The target was the methanogenic corrinoid protein MtbC1 from Solirubrobacter.

Target sequence: MSLDEHRTDFLDALLARDSARARGVVEAALENGTPVPDLYLSVLAPALREVGHRWAMGELNVAEEHYATAIAQSILDGLSRRLPRAERDGRLAVVTGTPGEQHALGARMVGDFLEADGWEVIQLGPGVPAEDLFALVEREQPDLVALSTATAGALDGVAEVLGGLARLSPRPFVVAGGQVWTASTRSTALELGADHVEQDPRQLVAYLYERIPPPG

Starting nanobody (VHH) binder, numbered sequentially: QLQLVESGGGLVQAGGSLRLSCTASGFARIMGWFRQGPGKEREFVASINVIFGNTNYADSVKGRFTISRDNAKNTLYLQMNSLKSEDTAVYYCAAGLKVLLKEVLGVDDMDYWGKGTRVTVSS

Predicted structure:
Amino acid sequence: MSLDEHRTDFLDALLARDSARARGVVEAALENGTPVPDLYLSVLAPALREVGHRWAMGELNVAEEHYATAIAQSILDGLSRRLPRAERDGRLAVVTGTPGEQHALGARMVGDFLEADGWEVIQLGPGVPAEDLFALVEREQPDLVALSTATAGALDGVAEVLGGLARLSPRPFVVAGGQVWTASTRSTALELGADHVEQDPRQLVAYLYERIPPPG
Amino acid sequence: QLQLVESGGGLVQAGGSLRLSCTASGFARIMGWFRQGPGKEREFVASINVIFGNTNYADSVKGRFTISRDNAKNTLYLQMNSLKSEDTAVYYCAAGLKVLLKEVLGVDDMDYWGKGTRVTVSS
């Protein structure tokens, strides 16, 4: 069964409120040798993107969207434990969603991949005010702040966060990611203060290895 | 110092199968198999990205060889089926510390090498 067929079956299970079936799709893919990152990026993320789209179009209400998201979060907890893990190498990242957004699954996936690559990750949940993020960054002095943004409605929050991070001393290295950015809009993130824009977590991990290599 | 120890080489008849193993003493971000036939340069055979799981194969082995990895045992495998005399070589396990996403790896992409295990395919 292809990744596209797994994605379709997973989405159908979420829409049917069938958590056992959703788990079954994931377990069947694992038994067939599907790598965990392929499940993150080609099954779970696209299915949740479609759920969010249908919610925005009025085809789902908030309760239905939240239920689908909760099933996916439970499955991600199980998948994250299956990822290979490099030993901590001294690099520290703060990974966060954007103020004003209700979900941080994109940030969660980035954090899981960074941890797999040896980063220590401070993973923030949704709803962290920008001022609290700045205070954390000043205290922890991370090598990286990764800001994940899913929707255009959060762009004011992006401007606030990127502008504030750019004024910190020392200034952290900041990556803007998530579904809101396209090839035509990436320059906006850079103008707002991001040092790099990357929507693909695998490409991000590879980029960061070159830009912020493990010490030693 | 990452150590790589290959095993599983030997003599096999054409059309036969053989499974190579490589145990690593530490974490690598990319692992692969290279081979060196008589009078030839070392060439890429197959690779696997340890974190992301994607695999790549040289054209000469696609459909016949399968690379895989057991994360818990930190062990890399190469299943070689439908072996040909042209597959006769010393097979080297290799490991790299960089996150590499390219499809074909060169010798210079790898940081650590095993001592090699000989595979001889007889007619």
């Amino acid at each position: 069964m292809s990744l596209d067929e797994h994605r379709t079956d997973f989405l159908d299970a979420l829409l049917a409120r069938d958590s056992a079936r959703a788990r079954g799709v994931v377990e069947a893919a694992l038994e067939n040798g599907t790598p965990v990152p392929d499940l993150y990026l080609s099954v779970l993320a696209p299915a949740l993107r479609e759920v969010g789209h249908r919610w925005a179009m009025g085809e789902l209400n908030v309760a239905e969207e939240h239920y689908a998201t909760a099933i996916a979060q439970s499955i991600l907890d199980g998948l994250s434990r299956r990822l290979p893990r490099a030993e901590r190498d001294g690099r520290l990242a703060v990974v966060t969603g954007t103020p004003g957004e209700q979900h941080a699954l994109g940030a969660r996936m980035v954090g899981d991949f960074l941890e797999a690559d040896g980063w220590e990750v401070i993973q923030l949940g949704p709803g962290v005010p920008a001022e609290d993020l700045f205070a954390l960054v000043e205290r922890e002095q991370p090598d990286l702040v990764a800001l994940s943004t899913a929707t255009a409605g959060a762009l004011d929050g992006v401007a606030e966060v990127l502008g504030g991070l750019a004024r910190l001393s020392p200034r952290p290295f900041v990556v803007a990611g998530g579904q809101v950015w396209t090839a035509s809009t990436r320059s906006t993130a850079l103008e707002l203060g991001a040092d790099h824009v990357e929507q693909d977590p695998r490409q991000l991990v590879a980029y960061l290895y070159e830009r912020i290599p493990p010490p030693g | 110092q990452l150590q790589l120890v290959e095993s599983g080489g030997g003599l096999v008849q054409a059309g036969g199968s053989l499974r190579l193993s490589c145990t690593a003493s530490g974490f690598a971000r990319i692992m692969g198999w290279f081979r060196q036939g008589p009078g030839k340069e070392r060439e890429f055979v197959a690779s696997i990205n340890v974190i992301f799981g994607n695999t790549n194969y040289a054209d000469s082995v696609k459909g016949r060889f399968t690379i895989s990895r057991d994360n818990a045992k930190n062990t890399l495998y190469l299943q070689m089926n439908s072996l040909k005399s042209e597959d006769t070589a010393v097979y080297y396990c290799a490991a790299g510390l960089k996150v590499l996403l390219k499809e074909v790896l060169g010798v210079d992409d790898m940081d650590y090498w095993g001592k090699g295990t000989r595979v001889t395919v007889s007619s």

All structures were computed rather than measured, so every effect on binding should be read as a prediction.

## Variant 1: F27M and F52L

With F27M and F52L, the binder was predicted to bind far less avidly than the starting design, which remained the template for further mutation. Binder Phe27 had rested against target Arg85 and Ala86, and binder Phe52 against target Pro37, Phe113, Arg202 and Val205. The variant could not be placed reliably on the target. Both replacements were hydrophobic, suggesting that ring size or shape mattered at one or both positions.

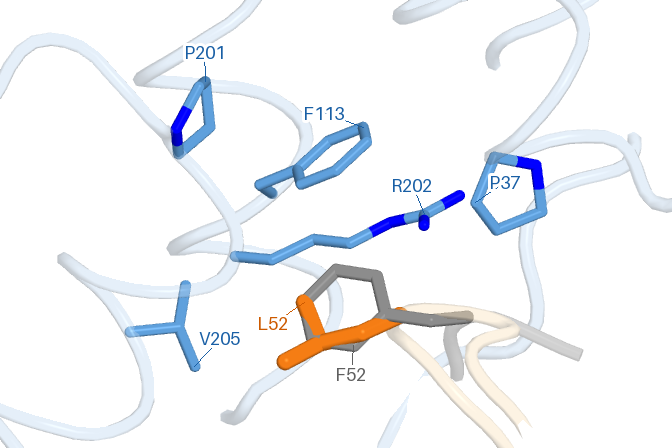
Binder mutation F52L with target Pro37, Phe113, Pro201, Arg202 and Val205; close-ups show the old side chain in gray, the new in orange and target residues in blue. Each close-up shows one of several predicted models, with close polar atoms joined by dashes; some don't hold up in repeat predictions, and the text doesn't count them.

## Variant 2: G53S

For the G53S variant, the prediction was better binding, and it became the template. Binder Gly53 had only grazed Pro35 in a target loop, whereas serine packed against it. The neighboring binder Phe52 also gained contact with target Pro201. A small side chain may have filled a gap or steadied a loop that glycine had left flexible.

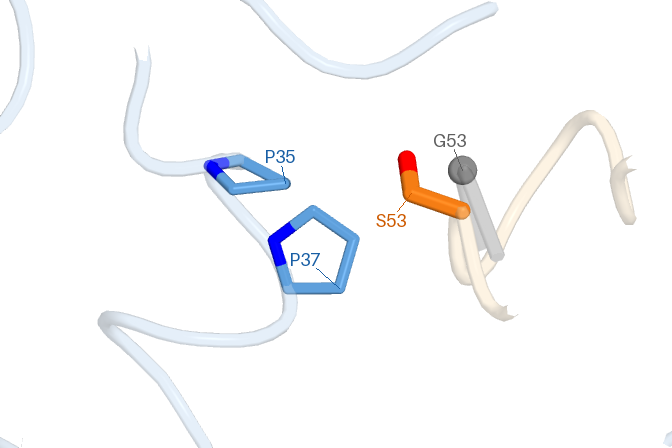
Binder mutation G53S with target Pro35 and Pro37.

## Variant 3: I51S

The I51S variant was predicted to bind far worse than the template. Binder Ile51 had lain against Ala116 and Asp117 on a target helix, and with serine no dependable binding arrangement emerged. Replacing a branched hydrocarbon with a short polar group probably removed packing that held this loop against the helix.

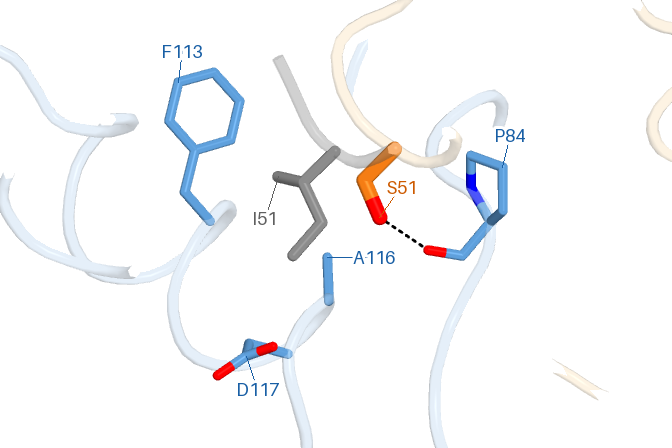
Binder mutation I51S with target Pro84, Phe113, Ala116 and Asp117.

## Variant 4: V50W and F52Y

Carrying V50W and F52Y, the binder had far worse modeled binding than the template. Binder Val50 had packed against target Pro84, which the larger tryptophan only brushed. Binder Tyr52 contacted target Pro37 and Phe113 and hydrogen-bonded to the latter's backbone, but lacked the phenylalanine's contacts with target Pro201, Arg202 and Val205. Binder Phe27, Ser53 and Asn71 also lost their packing against target Arg85, Pro35 and Pro84, respectively. The added bulk may have displaced the binder.

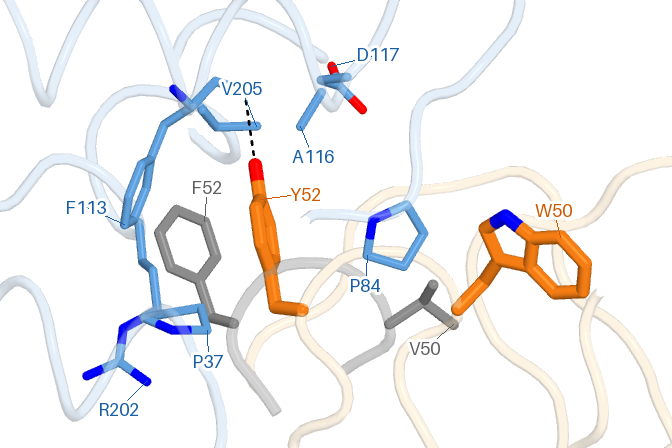
Binder mutations V50W and F52Y with target Pro37, Pro84, Phe113, Ala116, Asp117, Arg202 and Val205.

## Variant 5: I30V and N49L

There was reason to expect that I30V and N49L together strengthened binding, and both were carried forward. Neither position made steady contact with the target before or after mutation. Elsewhere, binder Arg29 gained packing against target Asp117, and binder Lys98 gained packing and a salt bridge with target Glu210, while binder Val99 lost contact with target Tyr209. The benefit was probably indirect, perhaps a loop adjustment that seated these basic residues against their acidic partners, and could not be assigned to either mutation.

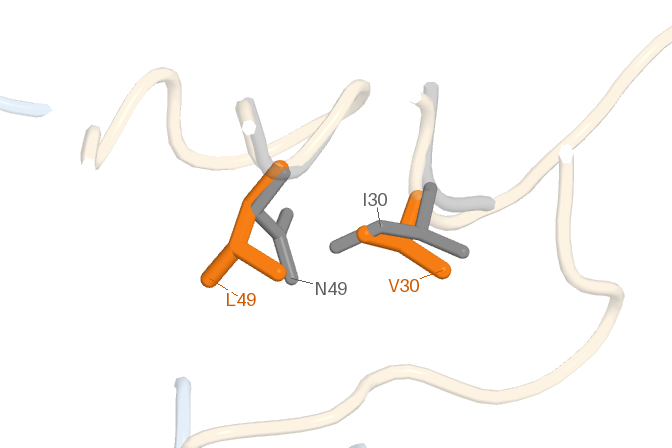
Binder mutations I30V and N49L, with no target residue near enough to be drawn.

## Variant 6: F52R

The F52R variant was dropped, with far weaker predicted binding than the template. Binder Phe52 had nestled among target Phe113, Pro201, Arg202 and Val205, and the arginine variant yielded no credible complex. This largely nonpolar site was probably a poor place for a positive charge, particularly beside the target's own arginine.

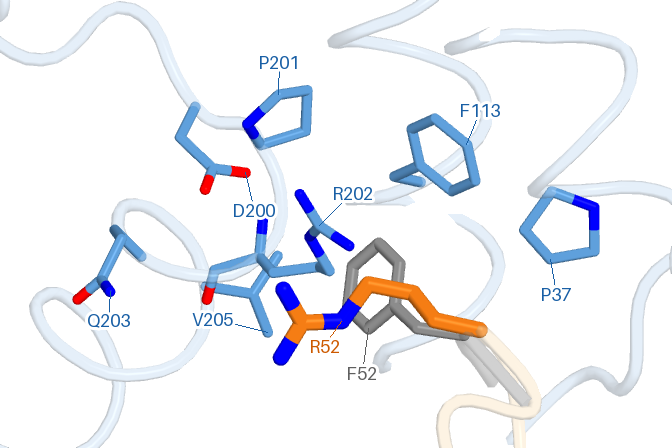
Binder mutation F52R, overlaid on the template's pose, with target Pro37, Phe113, Asp200, Pro201, Arg202, Gln203 and Val205.

## Variant 7: F27Y and V99D

With F27Y and V99D, the binder was expected to bind much less avidly than the template. Binder Phe27 had spanned target Pro84, Arg85 and Ala86, but tyrosine kept only the alanine contact. Binder Asp99 still met target Ala206, as valine had, but brought a negative charge near target Asp117. Binder Leu101 also lost contact with target Arg202. Reduced packing, charge repulsion or both could have accounted for the decline.

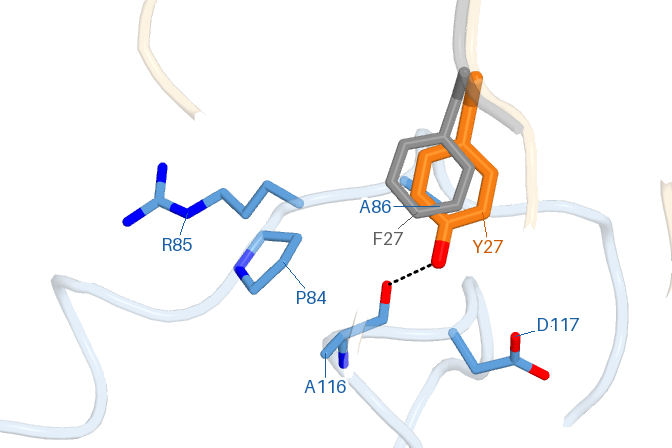
Binder mutation F27Y with target Pro84, Arg85, Ala86, Ala116 and Asp117.

## Variant 8: K98F

For the K98F variant, the computed result was worse binding than the template. Binder Lys98 had lain against target Tyr209 and Glu210, forming a salt bridge with the latter. Phenylalanine kept only the tyrosine contact, and binder Val50 lost its packing against target Pro84. Lysine apparently suited this stretch of helix because it offered both a hydrocarbon stem and a charged tip.

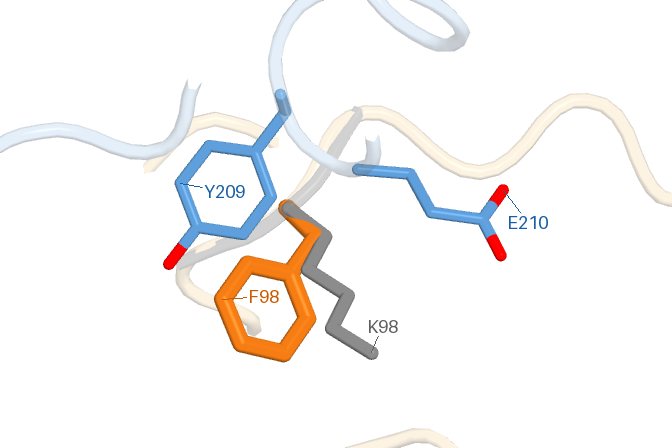
Binder mutation K98F with target Tyr209 and Glu210.

## Variant 9: R29Q and V99Y

The variant with R29Q and V99Y bound far worse than the template, according to the prediction. Binder Arg29, although close to the like-charged target Arg91, had packed against target Asp117 and Tyr209, forming a salt bridge with the aspartate and a hydrogen bond to its backbone. Glutamine made only a hydrogen bond to that aspartate.

Binder Tyr99 kept the valine's contact with target Ala206, added target Val205 and hydrogen-bonded to the backbone of target Arg202. Binder Asn54 also engaged that arginine, but binder Leu101 lost it, and binder Lys98 parted from target Glu210. The new contacts seemingly could not offset the losses, which included both salt bridges.

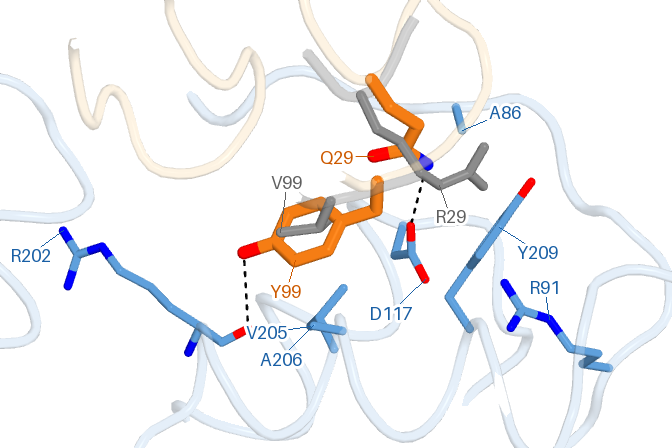
Binder mutations R29Q and V99Y with target Ala86, Arg91, Asp117, Arg202, Val205, Ala206 and Tyr209.

## Variant 10: I51T and K98Y

Carrying I51T and K98Y, the binder fell far below the template in predicted binding. Its position on the target was too uncertain to assign new contacts. The mutations replaced the isoleucine that had covered target Ala116 and Asp117 and the lysine that had paired with target Glu210. The earlier I51S and K98F results suggested that either loss could have contributed.

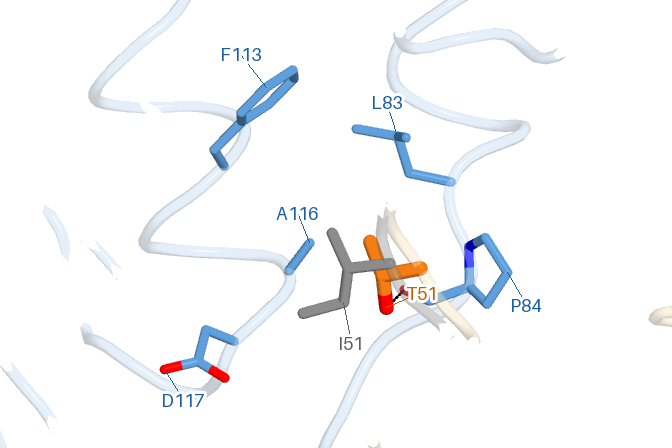
Binder mutation I51T with target Leu83, Pro84, Phe113, Ala116 and Asp117.

## Variant 11: V30T and L97D

Together, V30T and L97D were expected to make binding stronger, and this variant became the template. Binder position 30 still had no steady target contact, and binder Asp97 only skimmed target Tyr209, as leucine had. Both mutations added polarity outside the main packing surface, but the contacts did not explain the gain.

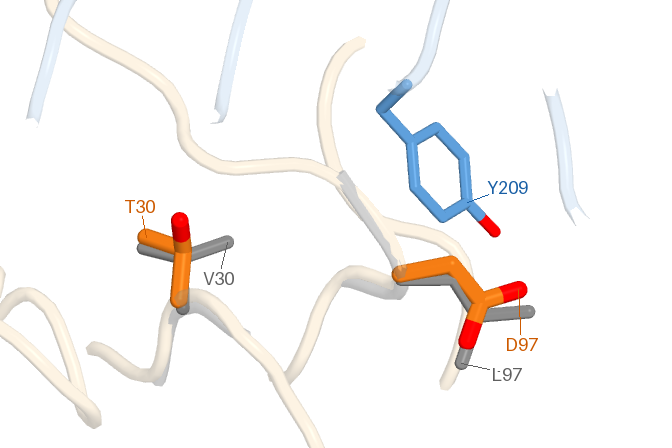
Binder mutations V30T and L97D with target Tyr209.

## Variant 12: F27I and S53I

The variant with F27I and S53I was set aside, its modeled binding far worse than the template's. Binder Ile27 reached target Ala86 but not Pro84 or Arg85, which the phenylalanine had also covered. Binder Ile53 kept the serine's contact with target Pro35 and added target Pro37, while binder Arg29 gained a salt bridge with target Asp89. Loss of the ring may have outweighed these additions, although a cost from the bulkier residue at binder position 53 could not be excluded.

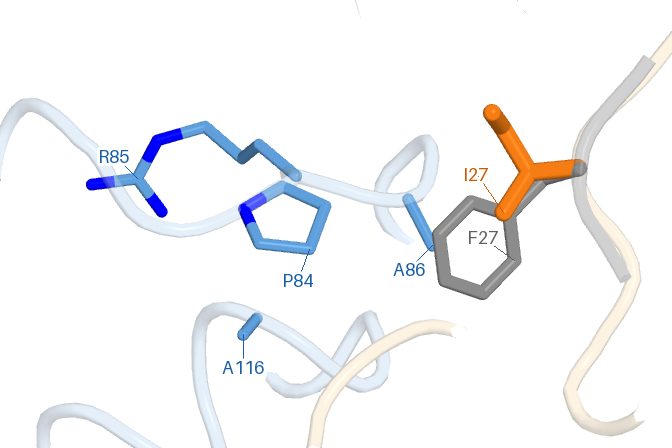
Binder mutation F27I with target Pro84, Arg85, Ala86 and Ala116.

## Variant 13: L101G

With L101G, the binder was predicted to hold the target far less tightly than the template did. Binder Leu101 had packed against Arg202, Gln203 and Ala206 along a target helix, whereas glycine made no lasting contact. This single mutation pointed to the leucine as a hydrophobic anchor, though glycine may also have loosened the binder's loop.

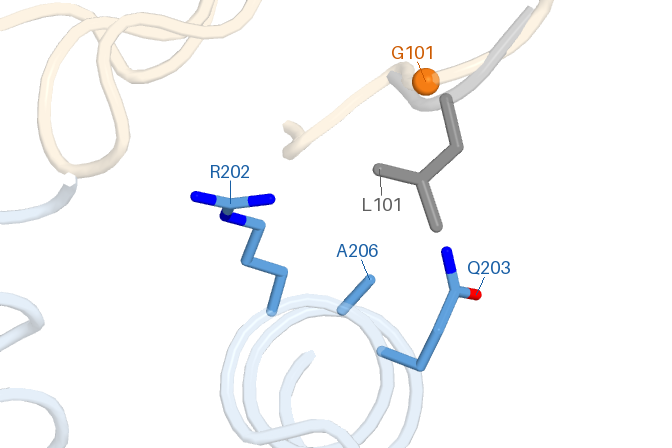
Binder mutation L101G with target Arg202, Gln203 and Ala206.

## Variant 14: F27R and F52M

For the variant with F27R and F52M, the prediction was much poorer binding than the template, and no well-defined complex was obtained. Arginine put a positive charge where binder Phe27 had lain beside target Arg85. Methionine replaced the rigid ring that had met target Phe113, Pro201, Arg202 and Val205 with a flexible chain. Repulsion and poorer fit were both plausible causes.

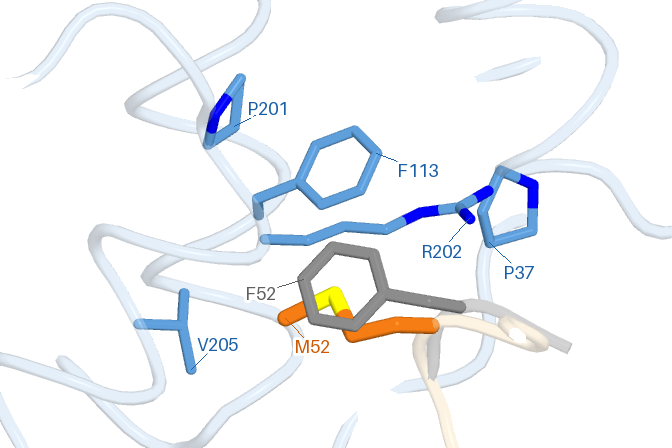
Binder mutation F52M with target Pro37, Phe113, Pro201, Arg202 and Val205.

## Variant 15: R29L and F52Y

The variant with R29L and F52Y was computed to bind far worse than the template, and its placement was uncertain. Leucine could not reproduce the salt bridge or hydrogen bond from binder Arg29 to target Asp117. Tyrosine added a hydroxyl to the ring that had occupied the largely nonpolar site around target Phe113. The two effects could not be separated.

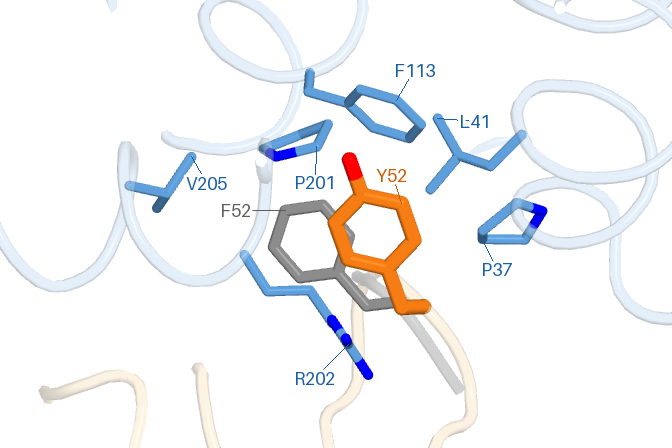
Binder mutation F52Y, overlaid on the template's pose, with target Pro37, Leu41, Phe113, Pro201, Arg202 and Val205.

## Variant 16: F52E and N54T

Carrying F52E and N54T, the binder was modeled as binding far worse than the template. Binder Glu52 retained contact with target Arg202 and Val205 but lost target Phe113 and Pro201. Binder Asn54 had packed against and hydrogen-bonded to target Arg202, which threonine scarcely reached.

Binder Ser53, Asn71 and Val99 gained contacts with target Pro37, Arg82 and Tyr209, respectively. However, binder Arg29 lost packing against target Asp117, binder Lys98 its salt bridge with target Glu210, and binder Leu101 its contact with target Gln203. An acid beside target Arg202 apparently did not compensate for the missing ring and hydrogen bond.

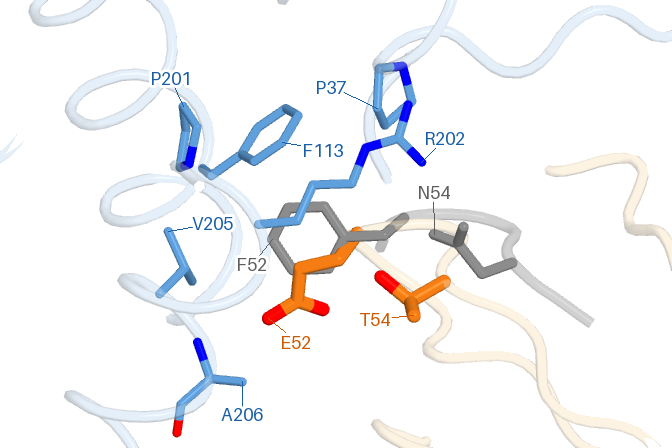
Binder mutations F52E and N54T with target Pro37, Phe113, Pro201, Arg202, Val205 and Ala206.

## Variant 17: I51F and F52Y

There was reason to expect that I51F and F52Y made binding far weaker than the template's. No trustworthy arrangement of the two proteins was found. Binder Ile51 had fitted against target Ala116 and Asp117, and binder Phe52 against the nearby target Phe113, so enlarging both side chains may have crowded this helix.

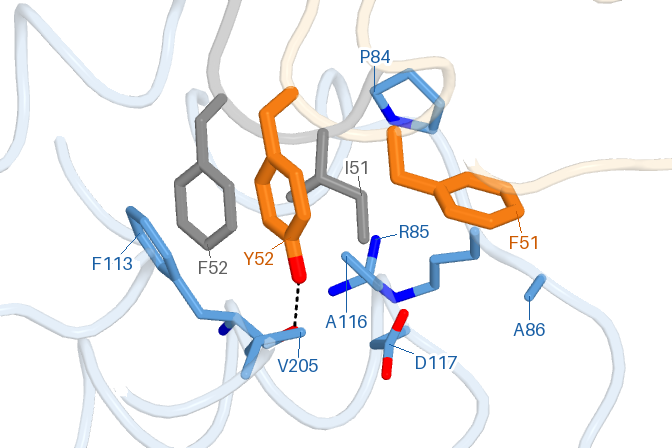
Binder mutations I51F and F52Y with target Pro84, Arg85, Ala86, Phe113, Ala116, Asp117 and Val205.

## Variant 18: F27I and R29W

The variant with F27I and R29W was not retained, as its predicted binding was far worse than the template's. It had no reliable orientation on the target. Isoleucine removed the ring that had spanned target Pro84 to Ala86, and tryptophan removed the charge paired with target Asp117. Either change may have unsettled this part of the interface.

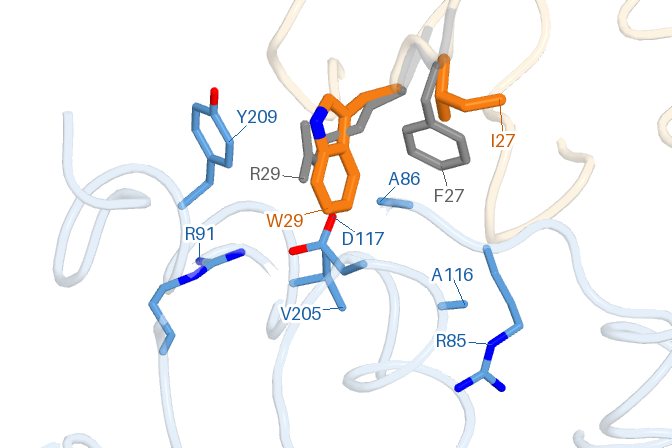
Binder mutations F27I and R29W, overlaid on the template's pose, with target Arg85, Ala86, Arg91, Ala116, Asp117, Val205 and Tyr209.

## Final design and target preferences

The best design was variant 11, which differed from the start by I30T, N49L, G53S and L97D. It was predicted to bind far better than the starting design, and its interface was modeled with confidence.

Final sequence: QLQLVESGGGLVQAGGSLRLSCTASGFARTMGWFRQGPGKEREFVASILVIFSNTNYADSVKGRFTISRDNAKNTLYLQMNSLKSEDTAVYYCAAGDKVLLKEVLGVDDMDYWGKGTRVTVSS

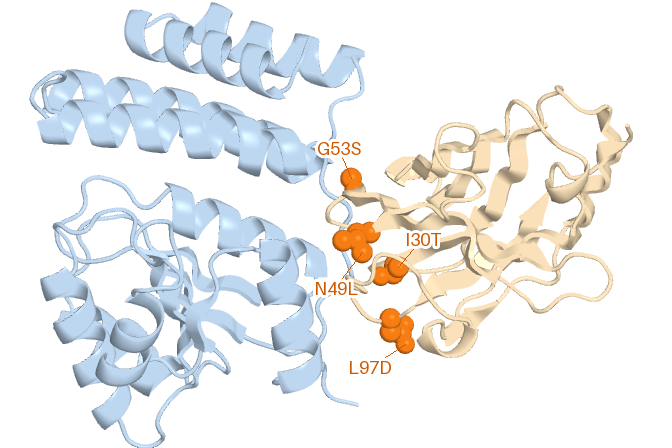
The whole final complex, with the target in pale blue, the binder in pale orange and side chains that differ from the start as orange spheres.

The predictions favored a binder with closely fitting hydrophobic side chains. Single mutations gave the clearest support to binder Ile51 against target Ala116 and Asp117, binder Phe52 among target Phe113, Pro201, Arg202 and Val205, and binder Leu101 against target Arg202, Gln203 and Ala206. Binder Phe27 along target Pro84 to Ala86, Val50 on target Pro84 and Val99 on target Ala206 also appeared preferred, although they were changed only in double mutants.

Alongside this packing, the predictions favored positive charges facing the target's acids: binder Lys98 with target Glu210 and, on double-mutant evidence, binder Arg29 with target Asp117. Small polar residues completed the interface, with binder Ser53 on target Pro35, Asn54 on target Arg202 and the unmutated Asn71 on target Pro84.

Predicted gains came from adding a small side chain at binder position 53 and from paired changes at positions 30, 49 and 97, which had little or no target contact. The predictions argued against shrinking or charging the hydrophobic anchors, adding bulk across binder positions 50 to 52, and giving up the salt bridges to target Asp117 and Glu210, even when new contacts appeared elsewhere.